# Reading mutations in a minibinder for a SUKH-3 domain protein

The starting design is a helical minibinder of 74 residues that rests its second and third helices against a SUKH-3 domain-containing protein from Comamonas. All structures and binding outcomes here are computed from models of the two proteins together, and none is measured.

Target sequence: MLNFESPVVLELLIAQGWTPERETAIPAIVRSSLDTQPRLASHPAVAALQNLAGLHIGQVGSGRECATSDIEFDWLEDHFTGEDPDDTLIAWEQRLNTRLIPLAEVHHAHSQLLMAHDGRCFSWSFVGISFEGENIQQALEHLLLGIRSRPMLEPGQSATTLYGLKYKAGDPEIYRY

Starting binder: MLTREERIEIIDELLKILKEAKEKVDNEKVKKTISAMIDDLEELKNSDDDELYREFLTAALQAIEELMKMGIID

Co-folded model of the target and the binder:
């Protein structure tokens, strides 16, 4: 069971036939992987995907601080089976000390929305990672309203770029993990 | 401010770079991301939306910079 209080999130989900009790089947190949990996099976992303997978909400357009995003929830099966591992994602999992499980493709599939074990959400692609919210409720609202995510620095990195803007270590926008 | 023709010329230059990079990339996730950016840039050629132009152009430039770091393109 998953709940949202944000009007924009609720309106778009309900338009797709969503209810808080929605529960979709776990794909067979994912279920096989979960049966052998108890820590992955208990990851909150699994319950979130059972509730949200198959839904496509929002659109790219003008937003509050930046462009809004569409969000297409889907089981990204390769992540669950361990096929095609990504060293950049693995490095972020190590830095954050969590498995980062994709929930969705976002912003015309430019990025993936990832969830940590504690519910924190991030946007990630081969270009980089940014913090979207403390939980899925905040992350979805920010993506749908066009509220900027927060840039993240690798250990020892002095600067990064996000949305064409440069950020330096110490800037208040930087997400500290 | 760039004219519409100047914007299209820039978009076409970025499209050429991204299409060539896509042919060289082996990682399917990276290839899919490049394809999404190509589709957005193609659609931008028919748009007057300044904010989306800056958004998708910025995304494409950041991707090209990263592809250069990865050694995929010069």

Binder helix 2 runs past the target's Glu105, His108, Ala109 and His110. Helix 3 reaches the target loop spanning Val60 to Ala67, and both helices touch the target's Phe126. Each design below carries one binder mutation and is compared with the parent sequence, the best binder up to that point.

## Ala36Pro

Q: Does Ala36Pro give the target a stronger partner than the parent sequence?

A: No, a far weaker one is predicted. Binder Ala36, in helix 2, rests against target Ala109, and with proline the model finds no reliable docking arrangement. Proline cannot donate a backbone hydrogen bond, so it probably distorts the helix where it meets the target.

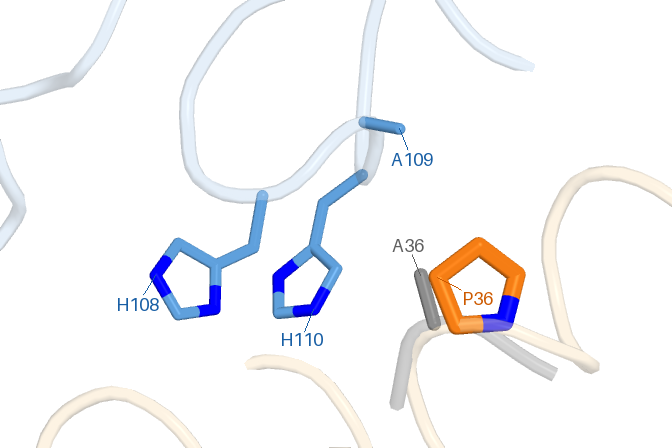
Ala36Pro near target His108, Ala109 and His110, with the old side chain gray, the new one orange and target residues blue. Here and below, any dashes link polar atoms that lie close in one sampled model; the discussion ignores those that don't recur across predictions.

## Arg54Met

Q: Does Arg54Met do anything to binding?

A: Yes, it strengthens predicted binding. Neither arginine nor methionine at this helix 3 position keeps steady contact with the target. Nearby, binder Glu51 stops nestling against target Ser62, though their hydrogen bond remains. The contacts do not explain the gain. Met54 is carried forward in the new parent sequence.

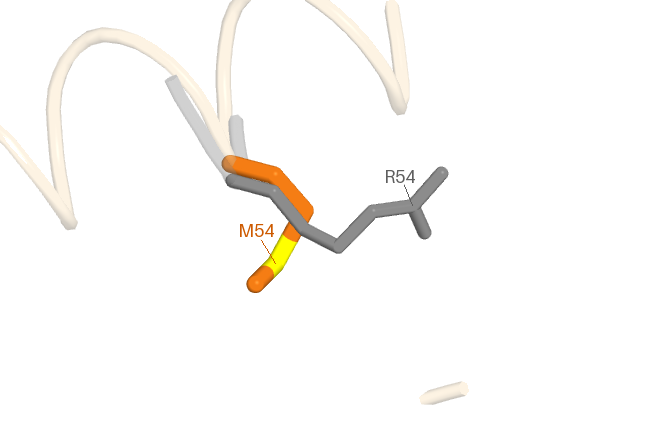
Arg54Met, with no target residue close enough to be drawn.

## Ala63Lys

Q: After Ala63Lys, how well does this binder bind?

A: Less well than before, the model suggests. Binder Ala63, in helix 3, touches target Phe126. Lysine keeps that contact, reaches target Val127 and hydrogen-bonds to target His110, while binder Lys32 and Ala36 also gain contacts. However, binder Lys29 loses target Asp84 and Trp124, and binder Ile34 loses target Phe126. The long side chain seems to make its contacts at the expense of the fit of helix 2.

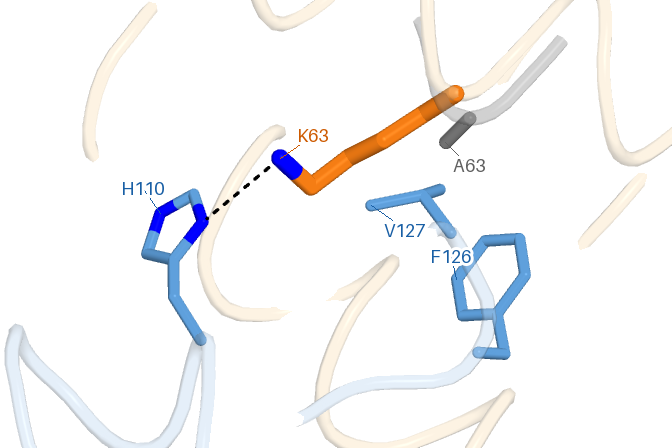
Ala63Lys beside target His110, Phe126 and Val127.

## Ala36Thr

Q: Is the binder a stronger partner with Ala36Thr?

A: No, it is predicted to be much weaker. The alanine's contact with target Ala109 gives way to a complex that cannot be modelled with confidence. Threonine branches close to the backbone, making it bulkier and less suited to a helix. Taken with proline, this suggests that the position needs a small, helix-friendly residue.

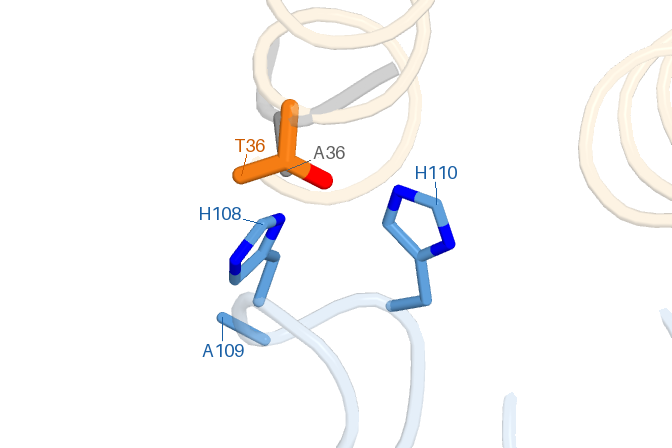
Ala36Thr near target His108, Ala109 and His110.

## Glu55Pro

Q: Does Glu55Pro have any effect on binding?

A: Yes, it weakens computed binding. In the parent sequence, Glu55 of helix 3 lies against target Ala67 and His107 and hydrogen-bonds to the histidine. Proline keeps only Ala67. The binder also loses the contacts of Lys29 with target Trp124, Ile34 with target Phe126, and Glu51 with target Ser62. Losing glutamate's reach is a likely cause, perhaps compounded by strain in the helix.

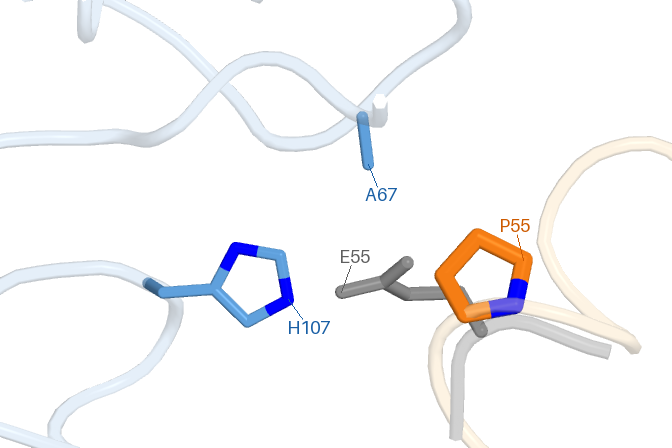
Glu55Pro with target Ala67 and His107.

## Asp40His

Q: How well does the binder hold on after Asp40His?

A: Far less well, by prediction. Binder Asp40, in helix 2, hydrogen-bonds to target His108 and His110. With histidine in its place, no dependable complex emerges. A compact carboxylate is a good acceptor for histidine hydrogen bonds, and a larger, mostly neutral ring probably cannot take over that geometry.

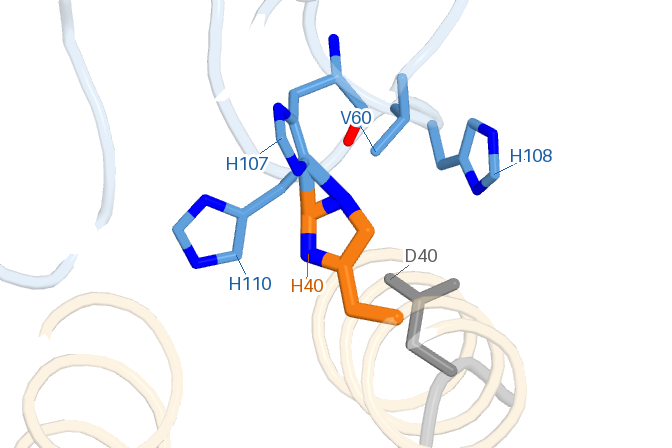
Asp40His among target Val60, His107, His108 and His110.

## Leu67Ser

Q: Does Leu67Ser make a stronger partner for the target?

A: No, the modelled partner is far weaker. Binder Leu67, in helix 3, lies against the ring of target Phe126, and the serine variant has no trustworthy placement. Serine is short and polar, so it presumably leaves the aromatic ring without the hydrophobic cover that leucine supplies.

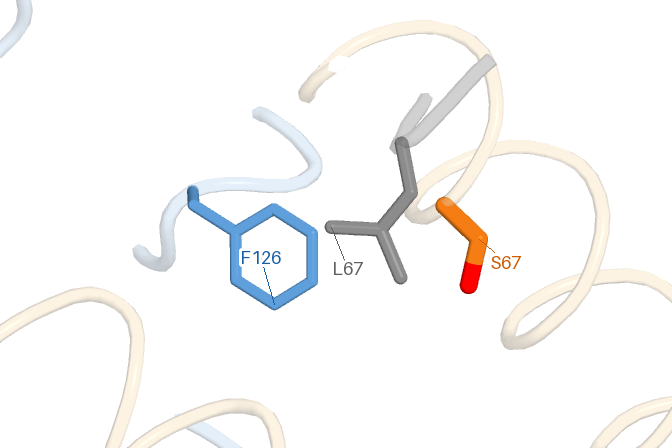
Leu67Ser beside target Phe126, with the variant laid onto the earlier design's pose.

## Ala63Tyr

Q: Does Ala63Tyr change binding at all?

A: Yes, it greatly weakens predicted binding. Where alanine touches only target Phe126, tyrosine also meets target Val127 and His110, hydrogen-bonding to the latter. But the binder shifts on the target, and as with lysine, binder Lys29 loses target Asp84 and Trp124 while binder Ile34 loses target Phe126. Both results suggest there is little room here, with a rigid ring harder to accommodate than a flexible chain.

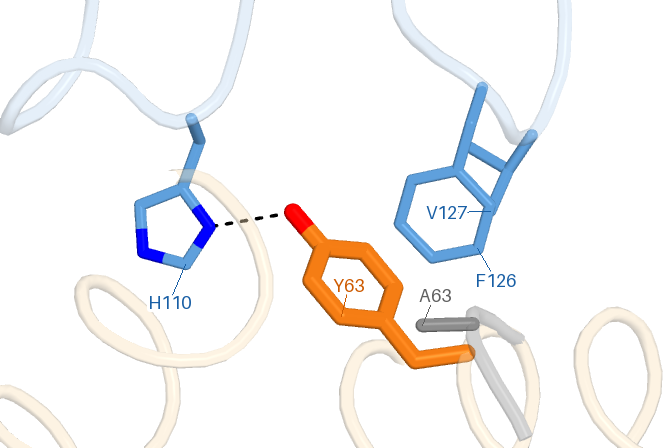
Ala63Tyr beside target His110, Phe126 and Val127.

## Lys32Asp

Q: After Lys32Asp, how good is binding?

A: It is expected to be much poorer. Binder Lys32, in helix 2, forms a salt bridge with Glu105 on a target strand. With aspartate, the model cannot settle on a bound arrangement. Reversing the charge probably replaces an attraction with repulsion between two acids.

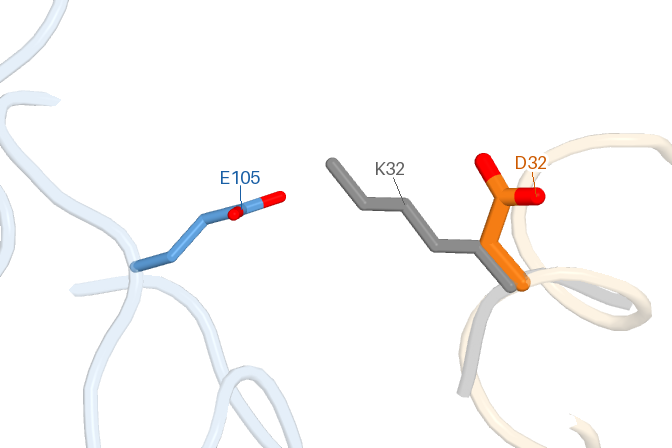
Lys32Asp beside target Glu105, with the variant laid onto the earlier design's pose.

## Glu51Asp

Q: Does the target get a stronger partner from Glu51Asp?

A: No, the prediction is a weaker one. Binder Glu51, in helix 3, hydrogen-bonds to target Ser62, whereas aspartate only grazes it. Binder Lys29 also loses touch with target Trp124. The charge is unchanged, so the likely problem is that the shorter side chain struggles to reach the target loop.

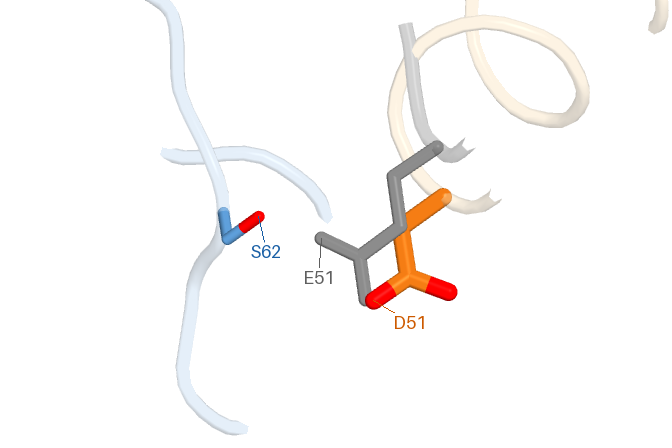
Glu51Asp near target Ser62.

## Glu55Ala

Q: Does Glu55Ala affect binding?

A: Yes, it weakens binding in the model. Alanine gives up glutamate's hydrogen bond and contact with target His107 and scarcely reaches target Ala67. Binder Glu51 gains closer contact with target Ser62, but binder Lys29 loses target Trp124. Since alanine suits helices well, the losses with both alanine and proline point to the value of the glutamate side chain itself.

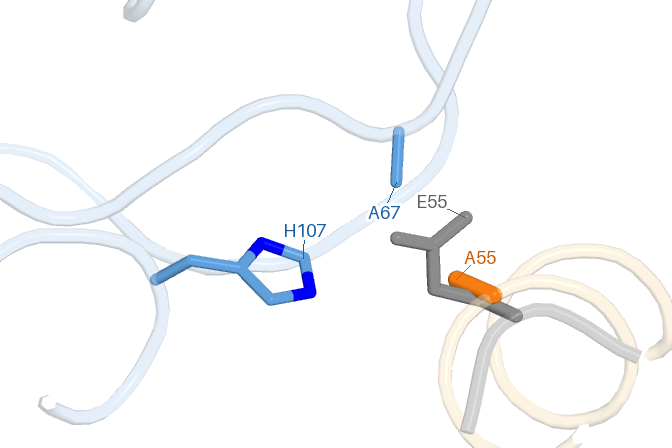
Glu55Ala with target Ala67 and His107.

## Thr33Asn

Q: How well does the binder bind with Thr33Asn?

A: Much less well, according to the model. Binder Thr33, in helix 2, touches both target His110 and Phe126, and asparagine leaves the docking uncertain. Threonine offers a methyl group as well as a hydroxyl, and a more polar amide probably fits poorly against these rings.

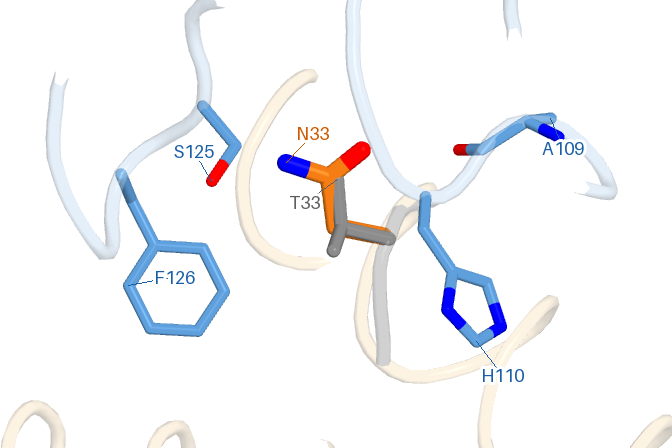
Thr33Asn among target Ala109, His110, Ser125 and Phe126, with the variant laid onto the earlier design's pose.

## Glu66Asp

Q: Does Glu66Asp yield a stronger partner than the parent sequence?

A: No, a far weaker one is computed. Binder Glu66, in helix 3, leans on target Phe126 and Val127, while the aspartate variant finds no convincing position on the target. One possibility is that aspartate holds its charge too near these nonpolar residues, whereas glutamate can direct it toward water.

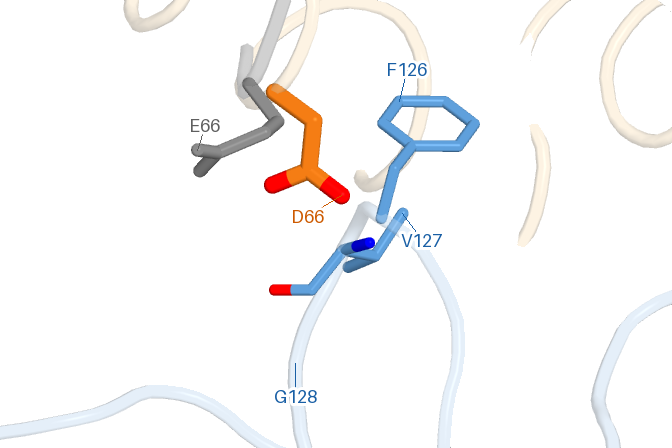
Glu66Asp near target Phe126, Val127 and Gly128, with the variant laid onto the earlier design's pose.

## Asp40Glu

Q: Does Asp40Glu make any difference to binding?

A: Yes, it sharply weakens predicted binding. Aspartate's hydrogen bonds to target His108 and His110 give way to a complex the model cannot place reliably. Glutamate has the same charge but is one carbon longer. Alongside the histidine result, this implies that the site is sensitive to size and geometry, and that charge alone is not enough.

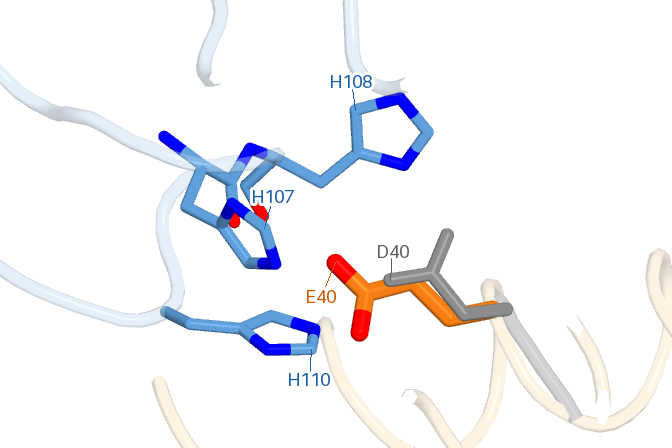
Asp40Glu among target His107, His108 and His110.

## Glu66Ser

Q: After Glu66Ser, how well does this binder bind?

A: About as well as before, by prediction. Serine keeps the contact with target Phe126 and loses the one with target Val127. Neither glutamate's length nor its charge seems necessary, which fits the idea that aspartate's trouble is where it puts its charge. The parent sequence keeps Glu66.

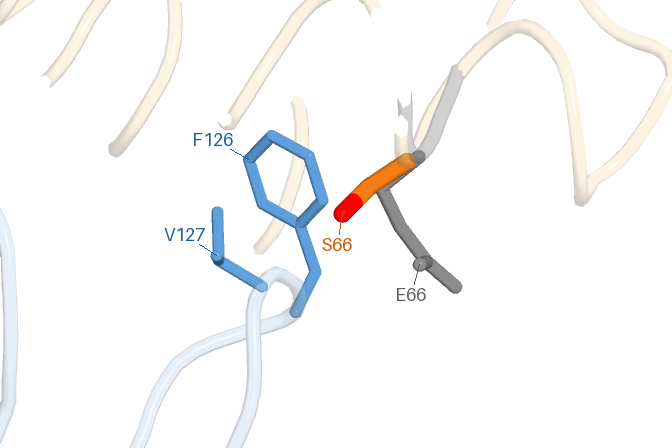
Glu66Ser beside target Phe126 and Val127.

## Lys29Arg

Q: Does Lys29Arg give the target a stronger partner?

A: Yes, a stronger one is predicted. Binder Lys29, in helix 2, hydrogen-bonds to the backbone of target Asp84 and touches target Trp124. Arginine keeps the backbone bond and adds one to target His79, although it no longer rests on Trp124. Binder Gln62 also gains a hydrogen bond to the backbone of target Gly164. Arginine's broad guanidinium group can donate in several directions, which may suit this acidic region. Arg29 joins Met54 in the parent sequence.

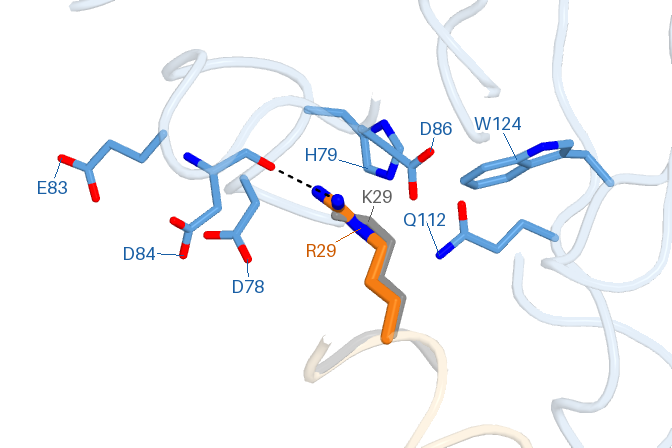
Lys29Arg among target Asp78, His79, Glu83, Asp84, Asp86, Gln112 and Trp124.

## Glu51Arg

Q: Does Glu51Arg do anything to binding?

A: Yes, it strengthens modelled binding. Glutamate's hydrogen bond to target Ser62 is replaced by arginine's bonds to the backbone of target Gly63 and Arg64, plus contact with target Glu65. Elsewhere, binder Arg29 trades its bond to target Asp84 for a salt bridge with target Asp86, binder Lys32 gains target Ala109, and binder Asp40 loses target His108.

A long hydrogen-bond donor appears to suit this loop's backbone carbonyls, consistent with the poorer showing of short aspartate, though the wider rearrangement may also contribute. Arg51 is carried into the parent sequence.

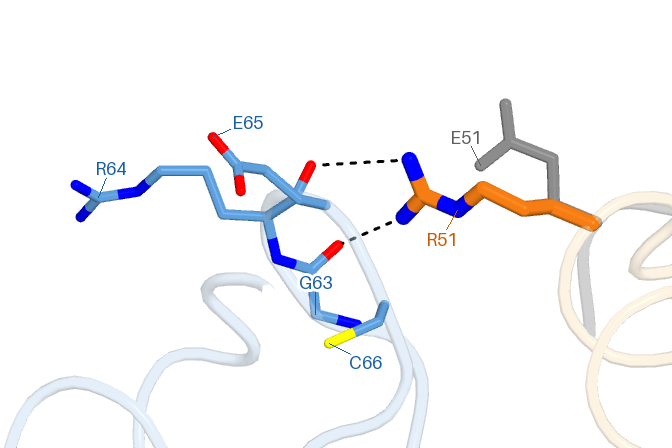
Glu51Arg near target Gly63, Arg64, Glu65 and Cys66, with the old binder laid onto the new pose.

## Glu66Val

Q: How well does the binder bind after Glu66Val?

A: Probably about as well as before, the model indicates. In this parent sequence, Glu66 touches only target Phe126, and valine reaches target Val127 as well. The added hydrophobic contact brings no clear benefit, so the position seems fairly tolerant apart from aspartate. Glu66 stays.

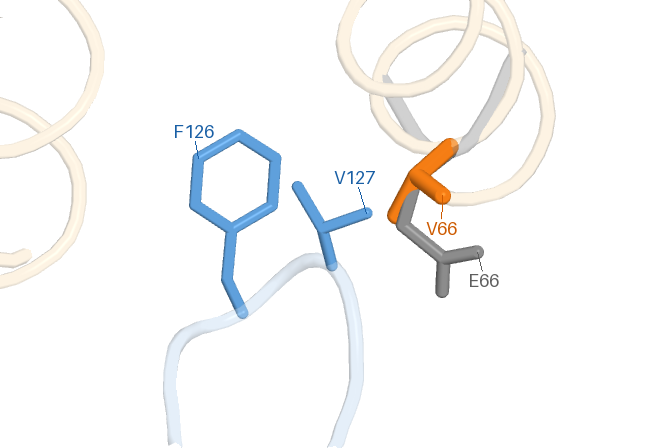
Glu66Val beside target Phe126 and Val127.

## The resulting binder

The best design combines Lys29Arg, Glu51Arg and Arg54Met. It is predicted to bind far better than the starting design, and its interface is modelled with confidence.

Final binder: MLTREERIEIIDELLKILKEAKEKVDNERVKKTISAMIDDLEELKNSDDDRLYMEFLTAALQAIEELMKMGIID

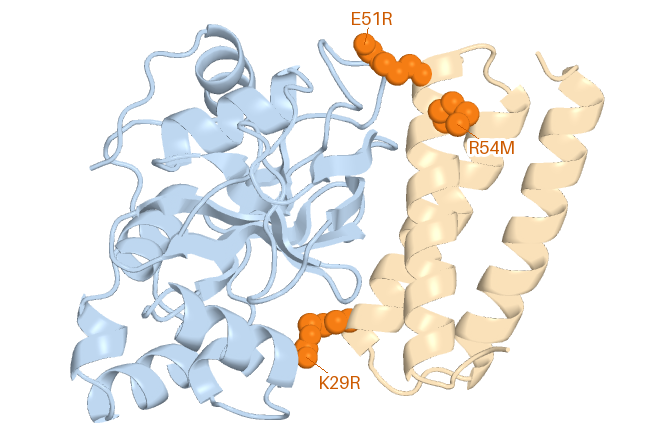
The whole final complex, with the target pale blue, the binder pale orange and the side chains that differ from the start as orange spheres.

## What this target wants from a binder

The predictions favor close, largely nonpolar cover for target Phe126, which in the final complex meets binder Val30, Thr33, Ile34, Ala63, Glu66, Leu67 and Met70. Of the options tried, they prefer threonine at binder position 33, hydrophobic leucine at 67, and small alanines at 63 and at 36, which faces target His108 and His110.

Around this center, they favor polar side chains of suitable length and charge. Binder Arg29 pairs with target Asp86 and binder Lys32 with target Glu105. Short Asp40 lies by the target's histidines, finally bonding to His107. Long Arg51 and Glu55 reach the backbone of the target loop from Gly63 to Ala67. Methionine is preferred to arginine at binder position 54, for reasons the contacts do not reveal.

The predictions argue against prolines in the contacting helices, extra bulk at binder positions 36, 40 and 63, shorter side chains at 51 and 55, asparagine at 33, serine at 67, and an acid facing target Glu105. Binder position 66 accepts glutamate, serine or valine, but aspartate is best avoided there.